Student: The target is a DZANK-type domain-containing protein from the Parcubacteria group, possibly just one domain of it.

Its sequence is: MDRNIKNIISSKICSHCGGETDGWRCAVCGQEAAQYDPLHKCGGGKFQPKCKACGQAEDNCTCAKTNL

The starting minibinder, of 84 residues, is: SAMRRAAIAAVLGIAERMVGGYEPPEDEIVRALERLAEYASNRDIRRVRDRLRRVLREHPLSSYNRRHLRLMVLALLNVLAANQ

Here is the predicted structure of the unmutated complex.
Amino acid sequence: MDRNIKNIISSKICSHCGGETDGWRCAVCGQEAAQYDPLHKCGGGKFQPKCKACGQAEDNCTCAKTNL
Amino acid sequence: SAMRRAAIAAVLGIAERMVGGYEPPEDEIVRALERLAEYASNRDIRRVRDRLRRVLREHPLSSYNRRHLRLMVLALLNVLAANQ
């Protein structure tokens, strides 16, 4: 994937490792969903893109961090 | 050229407004980066990347802006890799 700016900005690329994401996961409670739910209520967490490689919300991703 | 300078200014202007709390729509970010990739040299792109990294490092940002500024840096790294 060469110059895919739209996919990077608009698609759900993991902001930690730069890898693909698949679905959503709350970084606080760990609940997963196939579709984003903006009304998620877990006491402060919001759904984030889920990293496909490690399965964690992007803020909790355990993959090697991309050099931003 | 005027197009190159405008493209650079558009991306840096987005970062400046993010520091001020503006949360640009993704379409605006994408369009600015596409113009930068089209008109700017690799040297200019590296300079813009480094400026964006400095903003990330030096300024408090909303969660939306911090996420998107990091993705802007990643997008520029991707453009540079594709140009090599």

What site does it cover?

Tutor: Binder helices 2 and 4 meet a hydrophobic patch formed by target I5, I8 and I9, and helix 4 extends to the more polar surroundings of target S15 and E58. All structures and binding outcomes here are computed, not measured.

Student: I need a binder at least as good as the reference, the best design so far. Does L33Y/R53F clear that bar?

Tutor: No, it is predicted to fall short. Binder L33 rests against target I5 and I9, while R53 hydrogen-bonds to the target backbone at N67 and L68. The mutant has no reliable placement. Crowding at 33 or lost hydrogen bonds at 53 could be responsible.

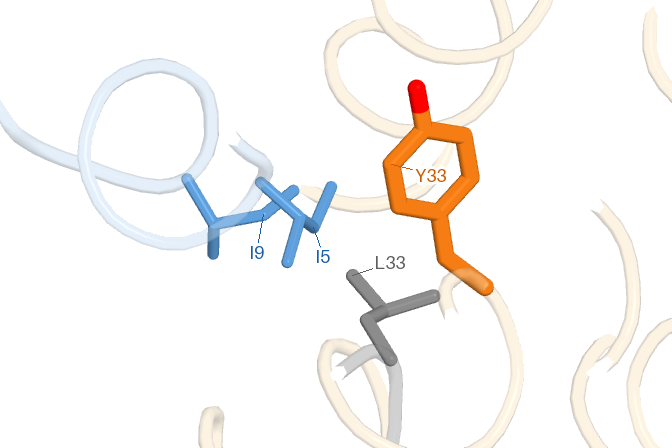
L33Y is shown with the old side chain gray, the new one orange, and target I5 and I9 blue. The close-ups each come from a single predicted structure, whose polar contacts are dashed; only those that persist from model to model count as bonds in the text.

Student: Does A82Q make the binder less effective?

Tutor: No, it is predicted to be equally effective. Alanine on helix 4 only grazes target R3, and glutamine only grazes D2 and R3, so the position seems peripheral. The starting design remains the reference.

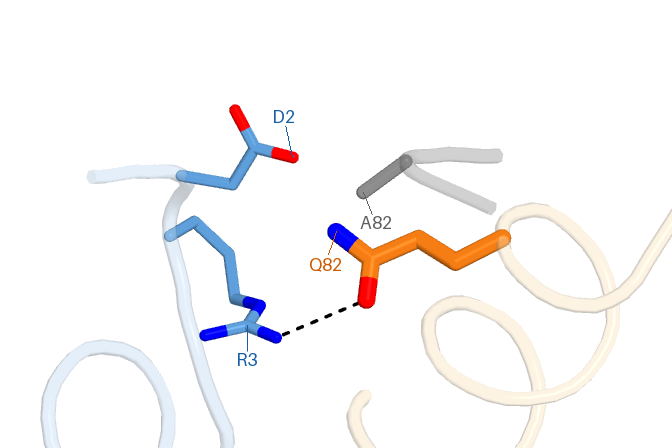
A82Q is shown beside target D2 and R3.

Student: Is R70F worth pursuing for binding?

Tutor: No, it is predicted to bind worse. R70 on helix 4 hydrogen-bonds to the backbone of target S15 and touches L68, though it lies near the like-charged K65. Phenylalanine removes that charge but cannot make the hydrogen bond, which may explain why no convincing complex emerges.

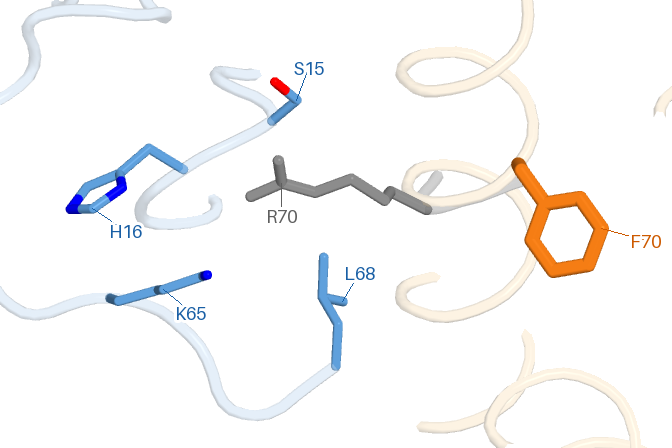
R70F is laid onto the earlier pose, with target S15, H16, K65 and L68.

Student: Does V30D/N83W at least match the reference?

Tutor: No, its predicted binding is poorer. Binder V30 sits against target K6 and I9, and N83 hydrogen-bonds to target R3. The mutant's placement is uncertain. A charge beside isoleucine could be costly, as could exchanging a small polar partner for a bulky ring.

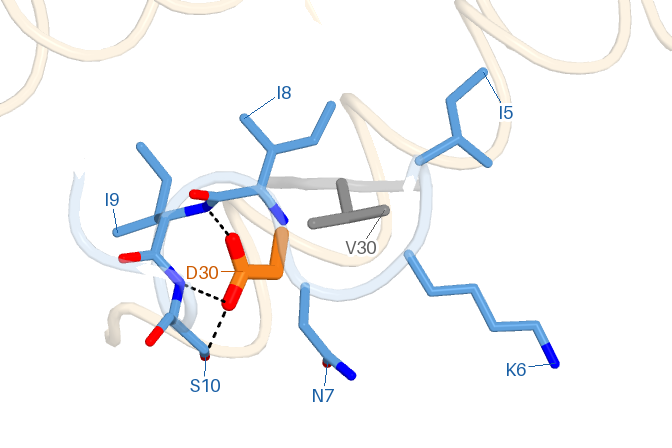
V30D is shown with target residues I5 through S10.

Student: Does R67H/V73L weaken binding?

Tutor: No, modelled binding is about the same. On helix 4, histidine keeps the contact with target P49 but loses arginine's salt bridge to E58, and position 73 lets go of target L68. A new salt bridge from binder E26 to target K12 may compensate. Neither mutation is kept.

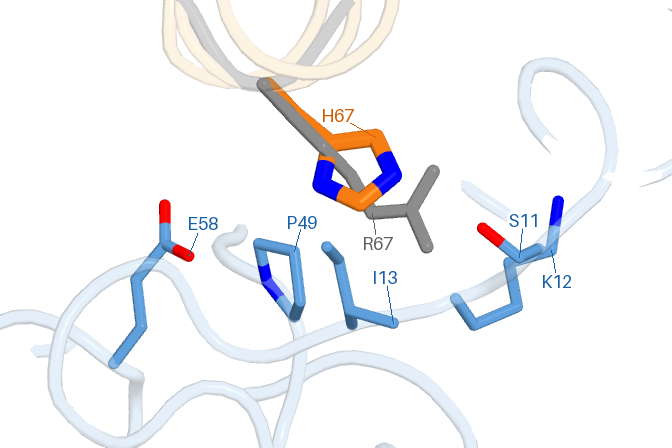
R67H is shown near target K12, P49 and E58, with the old binder laid onto the new pose.

Student: Is I29W worth following up?

Tutor: No, it is expected to bind worse. I29 on helix 2 nestles against target I9. Tryptophan is also hydrophobic but may be too large for that space, although the mutant gives no dependable structure to confirm this.

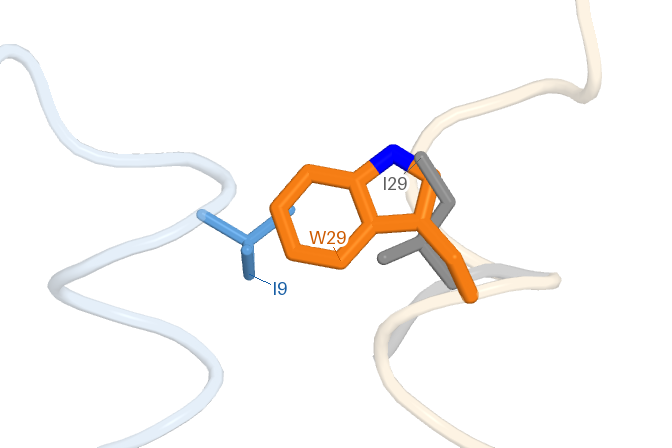
I29W is laid onto the earlier pose beside target I9.

Student: Does S63Y/N78S clear the bar set by the reference?

Tutor: Yes, and it is predicted to surpass it by far. Both positions lie on helix 4. S63 has no lasting contact, whereas tyrosine lies against target Q48, E58 and D59 and hydrogen-bonds to E58. Its broad ring and hydroxyl seem well suited to this polar surface. Position 78 trades packing against target I8 for a hydrogen bond to N4. The credit belongs to the pair, and this mutant becomes the reference.

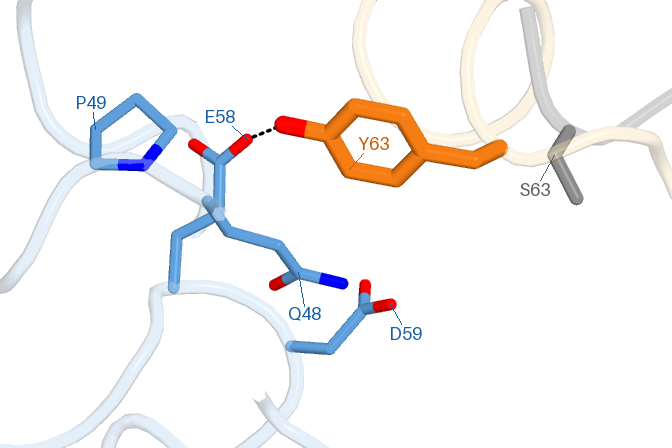
S63Y is shown with target Q48, P49, E58 and D59.

Student: Does adding A37V make it less effective?

Tutor: No, predicted binding is essentially unchanged. Alanine on helix 2 brushes target M1 and I5, and valine makes fuller contact with I5. Binder L77 meanwhile loses touch with target L68, perhaps offsetting that. The mutation is left behind.

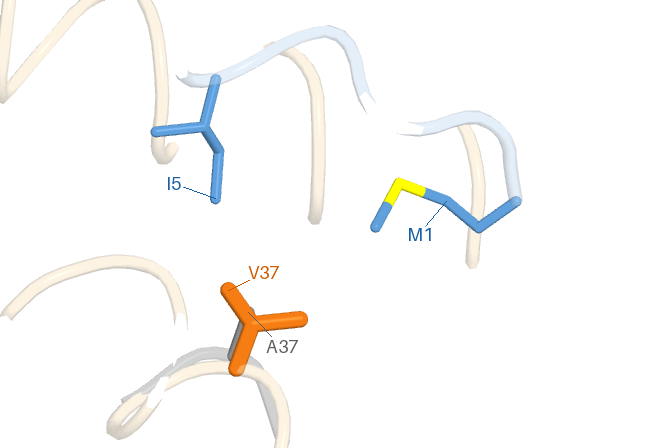
A37V is shown beside target M1 and I5.

Student: Is L71F worth pursuing?

Tutor: No, it is predicted to bind far worse. L71 on helix 4 fits among target I8, I9, I13 and S15. Phenylalanine retains only I13 and S15, and the reference's salt bridge from binder R70 to target D59 disappears. The rigid ring probably fits this hollow poorly.

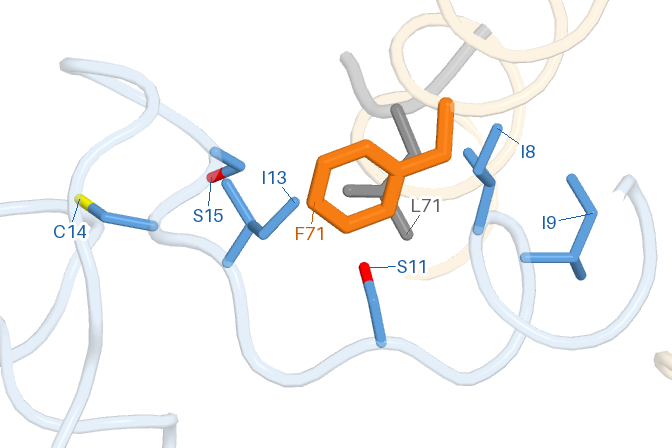
L71F is shown among target I8, I9, I13 and S15.

Student: Is L33R/R70V at least as good as the reference?

Tutor: No, it falls far short in the prediction, with no trustworthy binding position. Arginine brings a charge to where L33 meets target I5 and I9, while valine cannot replace R70's salt bridge to target D59. Either could do the damage.

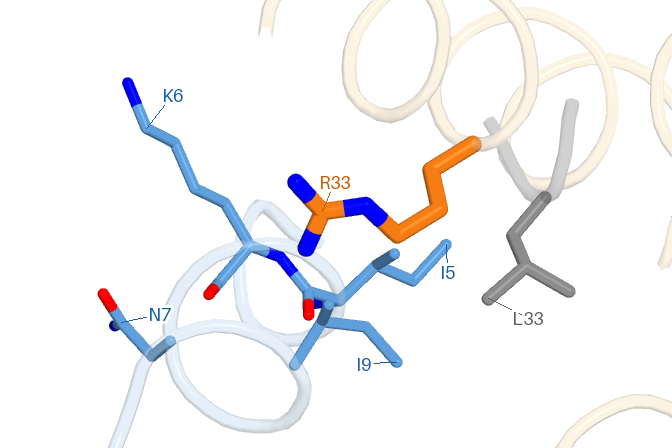
L33R is laid onto the earlier pose, with target I5, K6, N7 and I9.

Student: Does L71H render the binder less effective?

Tutor: Yes, much less effective, as modelled. Histidine still touches target I8, I9 and I13 and even hydrogen-bonds to the I8 backbone. However, both it and binder L74 lose target S15, and R70's bridge to target D59 breaks. One new hydrogen bond apparently cannot replace leucine's nonpolar fit.

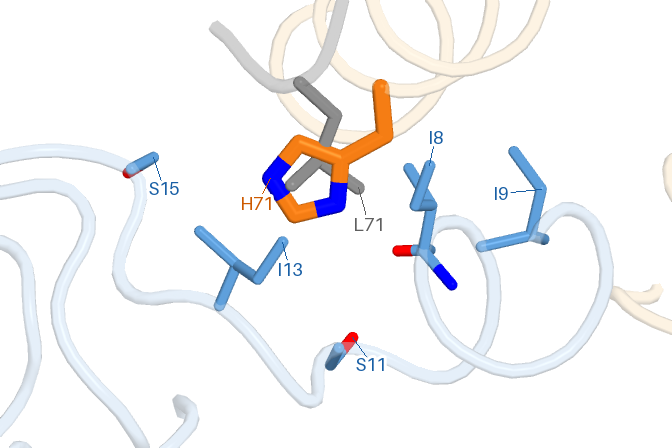
L71H is shown with target I8, I9, I13 and S15.

Student: Is L74Y a useful direction for binding?

Tutor: No, predicted binding is far weaker. L74 on helix 4 leans on target S15, whereas tyrosine merely skims I8. Binder R67 also loses its hydrogen bond to the backbone of target S11, and R70 its bridge to target D59, suggesting that the larger side chain displaces the helix.

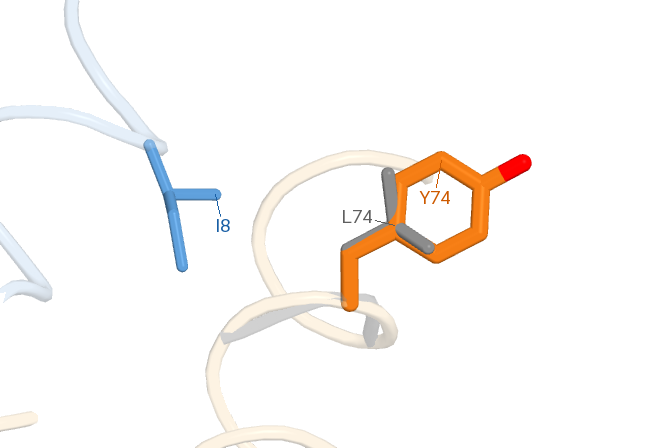
L74Y is shown near target I8, with the old binder laid onto the new pose.

Student: Does I29V/Y63E measure up to the reference?

Tutor: No, it is predicted to fall well below it. Valine at 29 still reaches target I9. Glutamate at 63 gives up tyrosine's packing and hydrogen bond and puts a negative charge near target D59. That looks the likelier cause, though the two mutations are not separated.

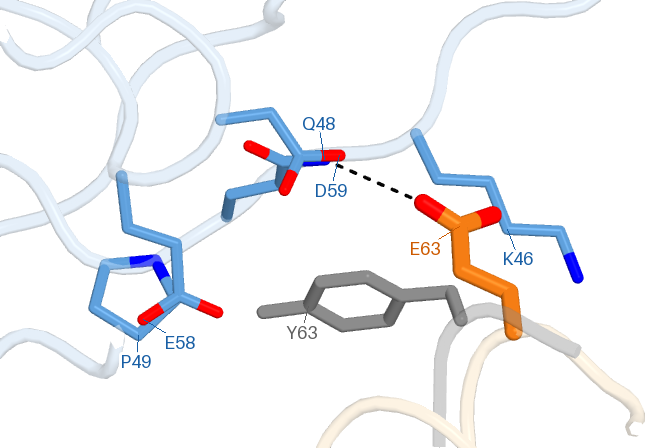
Y63E is shown with target Q48, E58 and D59.

Student: Does L77E reduce binding?

Tutor: No, predicted binding improves. Leucine on helix 4 touches target L68, while glutamate instead forms a salt bridge with target K65. Binder L74 also gains contact with that lysine, and S78 hydrogen-bonds to the backbone of target L68. These gains appear to outweigh having binder R53 near the lysine's positive charge. L77E joins S63Y/N78S in the reference.

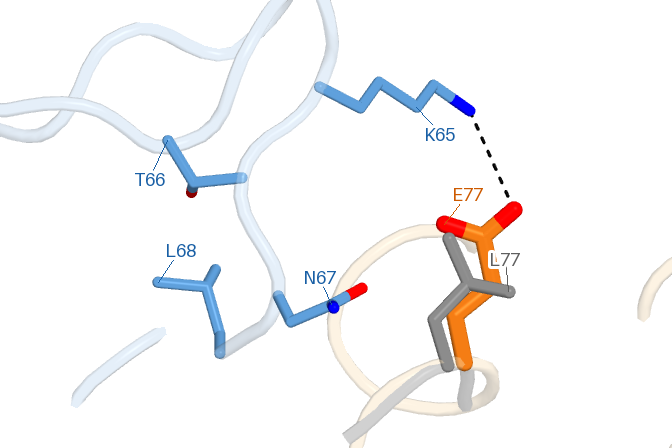
L77E is shown beside target K65, T66, N67 and L68.

Student: Is E38D/R67N worth taking further?

Tutor: No, it is expected to bind far worse, and it finds no clear placement. E38 on helix 2 has no stable target contact, but R67 hydrogen-bonds to the target backbone at S11 and I13 and pairs with E58. Short, neutral asparagine probably cannot span those partners. Histidine is tolerated in R67H/V73L, so any need for arginine may depend on the surrounding interface.

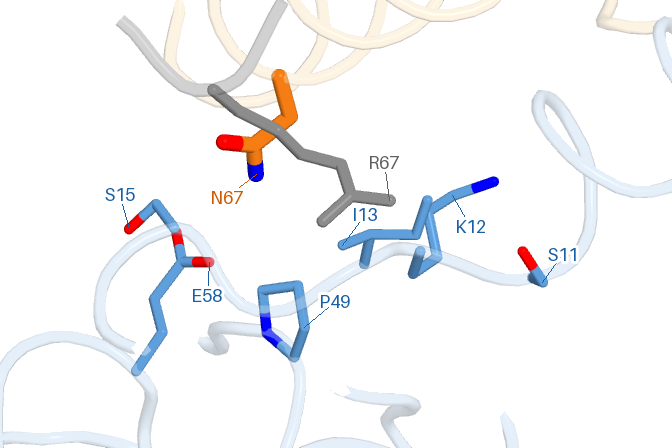
R67N is shown with target S11, I13, P49 and E58.

Student: Does Y63W/L71I clear the bar?

Tutor: No, its computed binding falls far short. Tryptophan touches target Q48 and P49, abandoning tyrosine's contacts with E58 and D59. Isoleucine keeps the same partners as L71, while binder S78 loses its hydrogen bond to target L68. The contacts point toward position 63, but isoleucine's different branching could matter too.

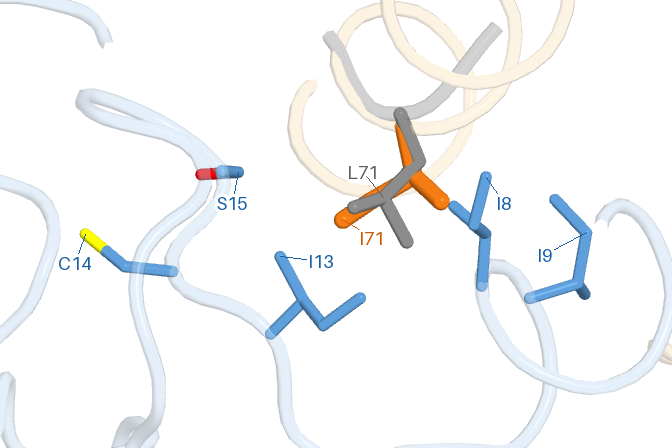
L71I is shown among target I8, I9, I13 and S15.

Student: Does Y63L/A82E make the binder less effective?

Tutor: Yes, it is predicted to be less effective. Leucine meets target K46 and Q48 but leaves E58 and D59, and has no hydroxyl to offer. Glutamate at 82 picks up target M1. I infer that this edge contact cannot repay the loss of tyrosine.

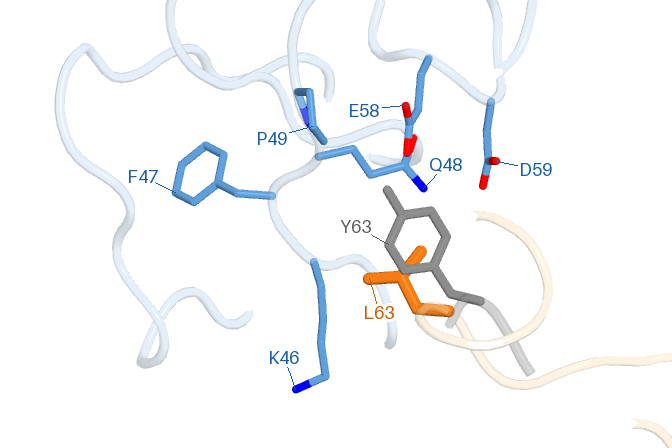
Y63L is shown with target K46, Q48, E58 and D59.

Student: Is L74R worth pursuing for binding?

Tutor: No, modelled binding is much worse. In this reference, L74 lies against target S15, K65 and L68, whereas arginine just brushes I8. Binder R66 loses a salt bridge to target D59, and contacts appear with target W24 and Y36, suggesting a shifted binder. As with tyrosine, size may be the problem, here perhaps compounded by repulsion from target K65.

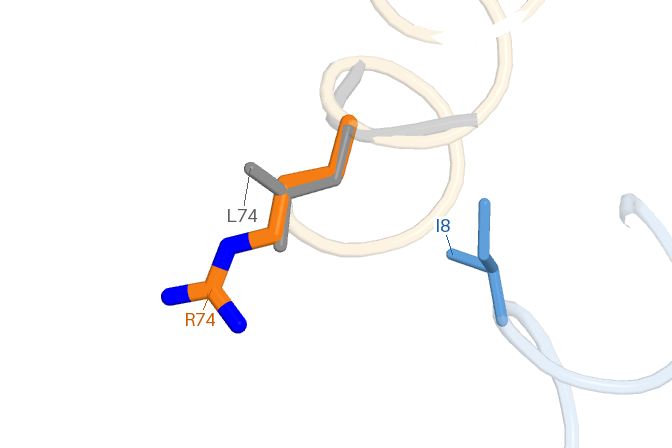
L74R is shown near target I8, with the old binder laid onto the new pose.

Student: Does Y39L/D50S/L69G/A82H at least equal the reference?

Tutor: Yes, it is predicted to surpass it, and all four mutations are kept. Positions 39, 50 and 69, on helices 2, 3 and 4, make no persistent target contact before or after. Histidine at 82 only grazes target R3, where alanine has no steady partner. The contacts do not explain this gain.

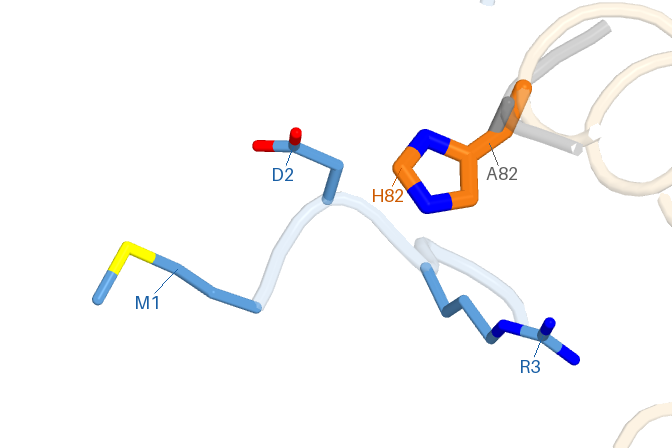
A82H is shown beside target M1, D2 and R3.

Student: Which design is best overall?

Tutor: The one carrying Y39L/D50S/S63Y/L69G/L77E/N78S/A82H. It is predicted to bind far better than the start, with a confidently modelled interface.

Its sequence is: SAMRRAAIAAVLGIAERMVGGYEPPEDEIVRALERLAELASNRDIRRVRSRLRRVLREHPLSYYNRRHGRLMVLALESVLAHNQ

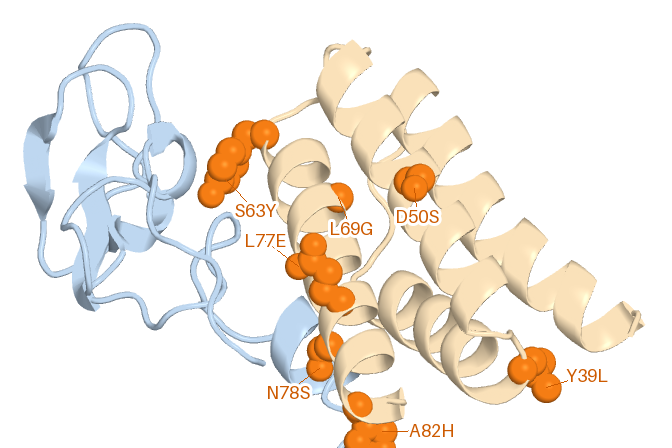
The final complex has the target pale blue and the binder pale orange, with side chains that differ from the start as orange spheres.

Student: So what does this target want from a binder?

Tutor: The predictions favor medium and small aliphatic side chains over target I5, I8, I9 and I13, supplied by binder I29, V30, L33, L71, A75 and V79. Leucine is preferred at 71, and also at 74, which meets target S15, K65 and L68.

Around that core, they favor complementary polar groups. Binder tyrosine at 63 covers target Q48, E58 and D59, and arginines at 66, 67 and 70 pair with those two acids. Glutamate at 77 answers target K65, while serine at 78 hydrogen-bonds to the backbone of target L68.

They disfavor rings at binder 29, 70, 71 and 74, and arginine at 74. With less certainty, because those mutations come in pairs, they also argue against charges at 30 and 33, asparagine at 67, and replacing tyrosine at 63, particularly with an acid facing the target's own acids.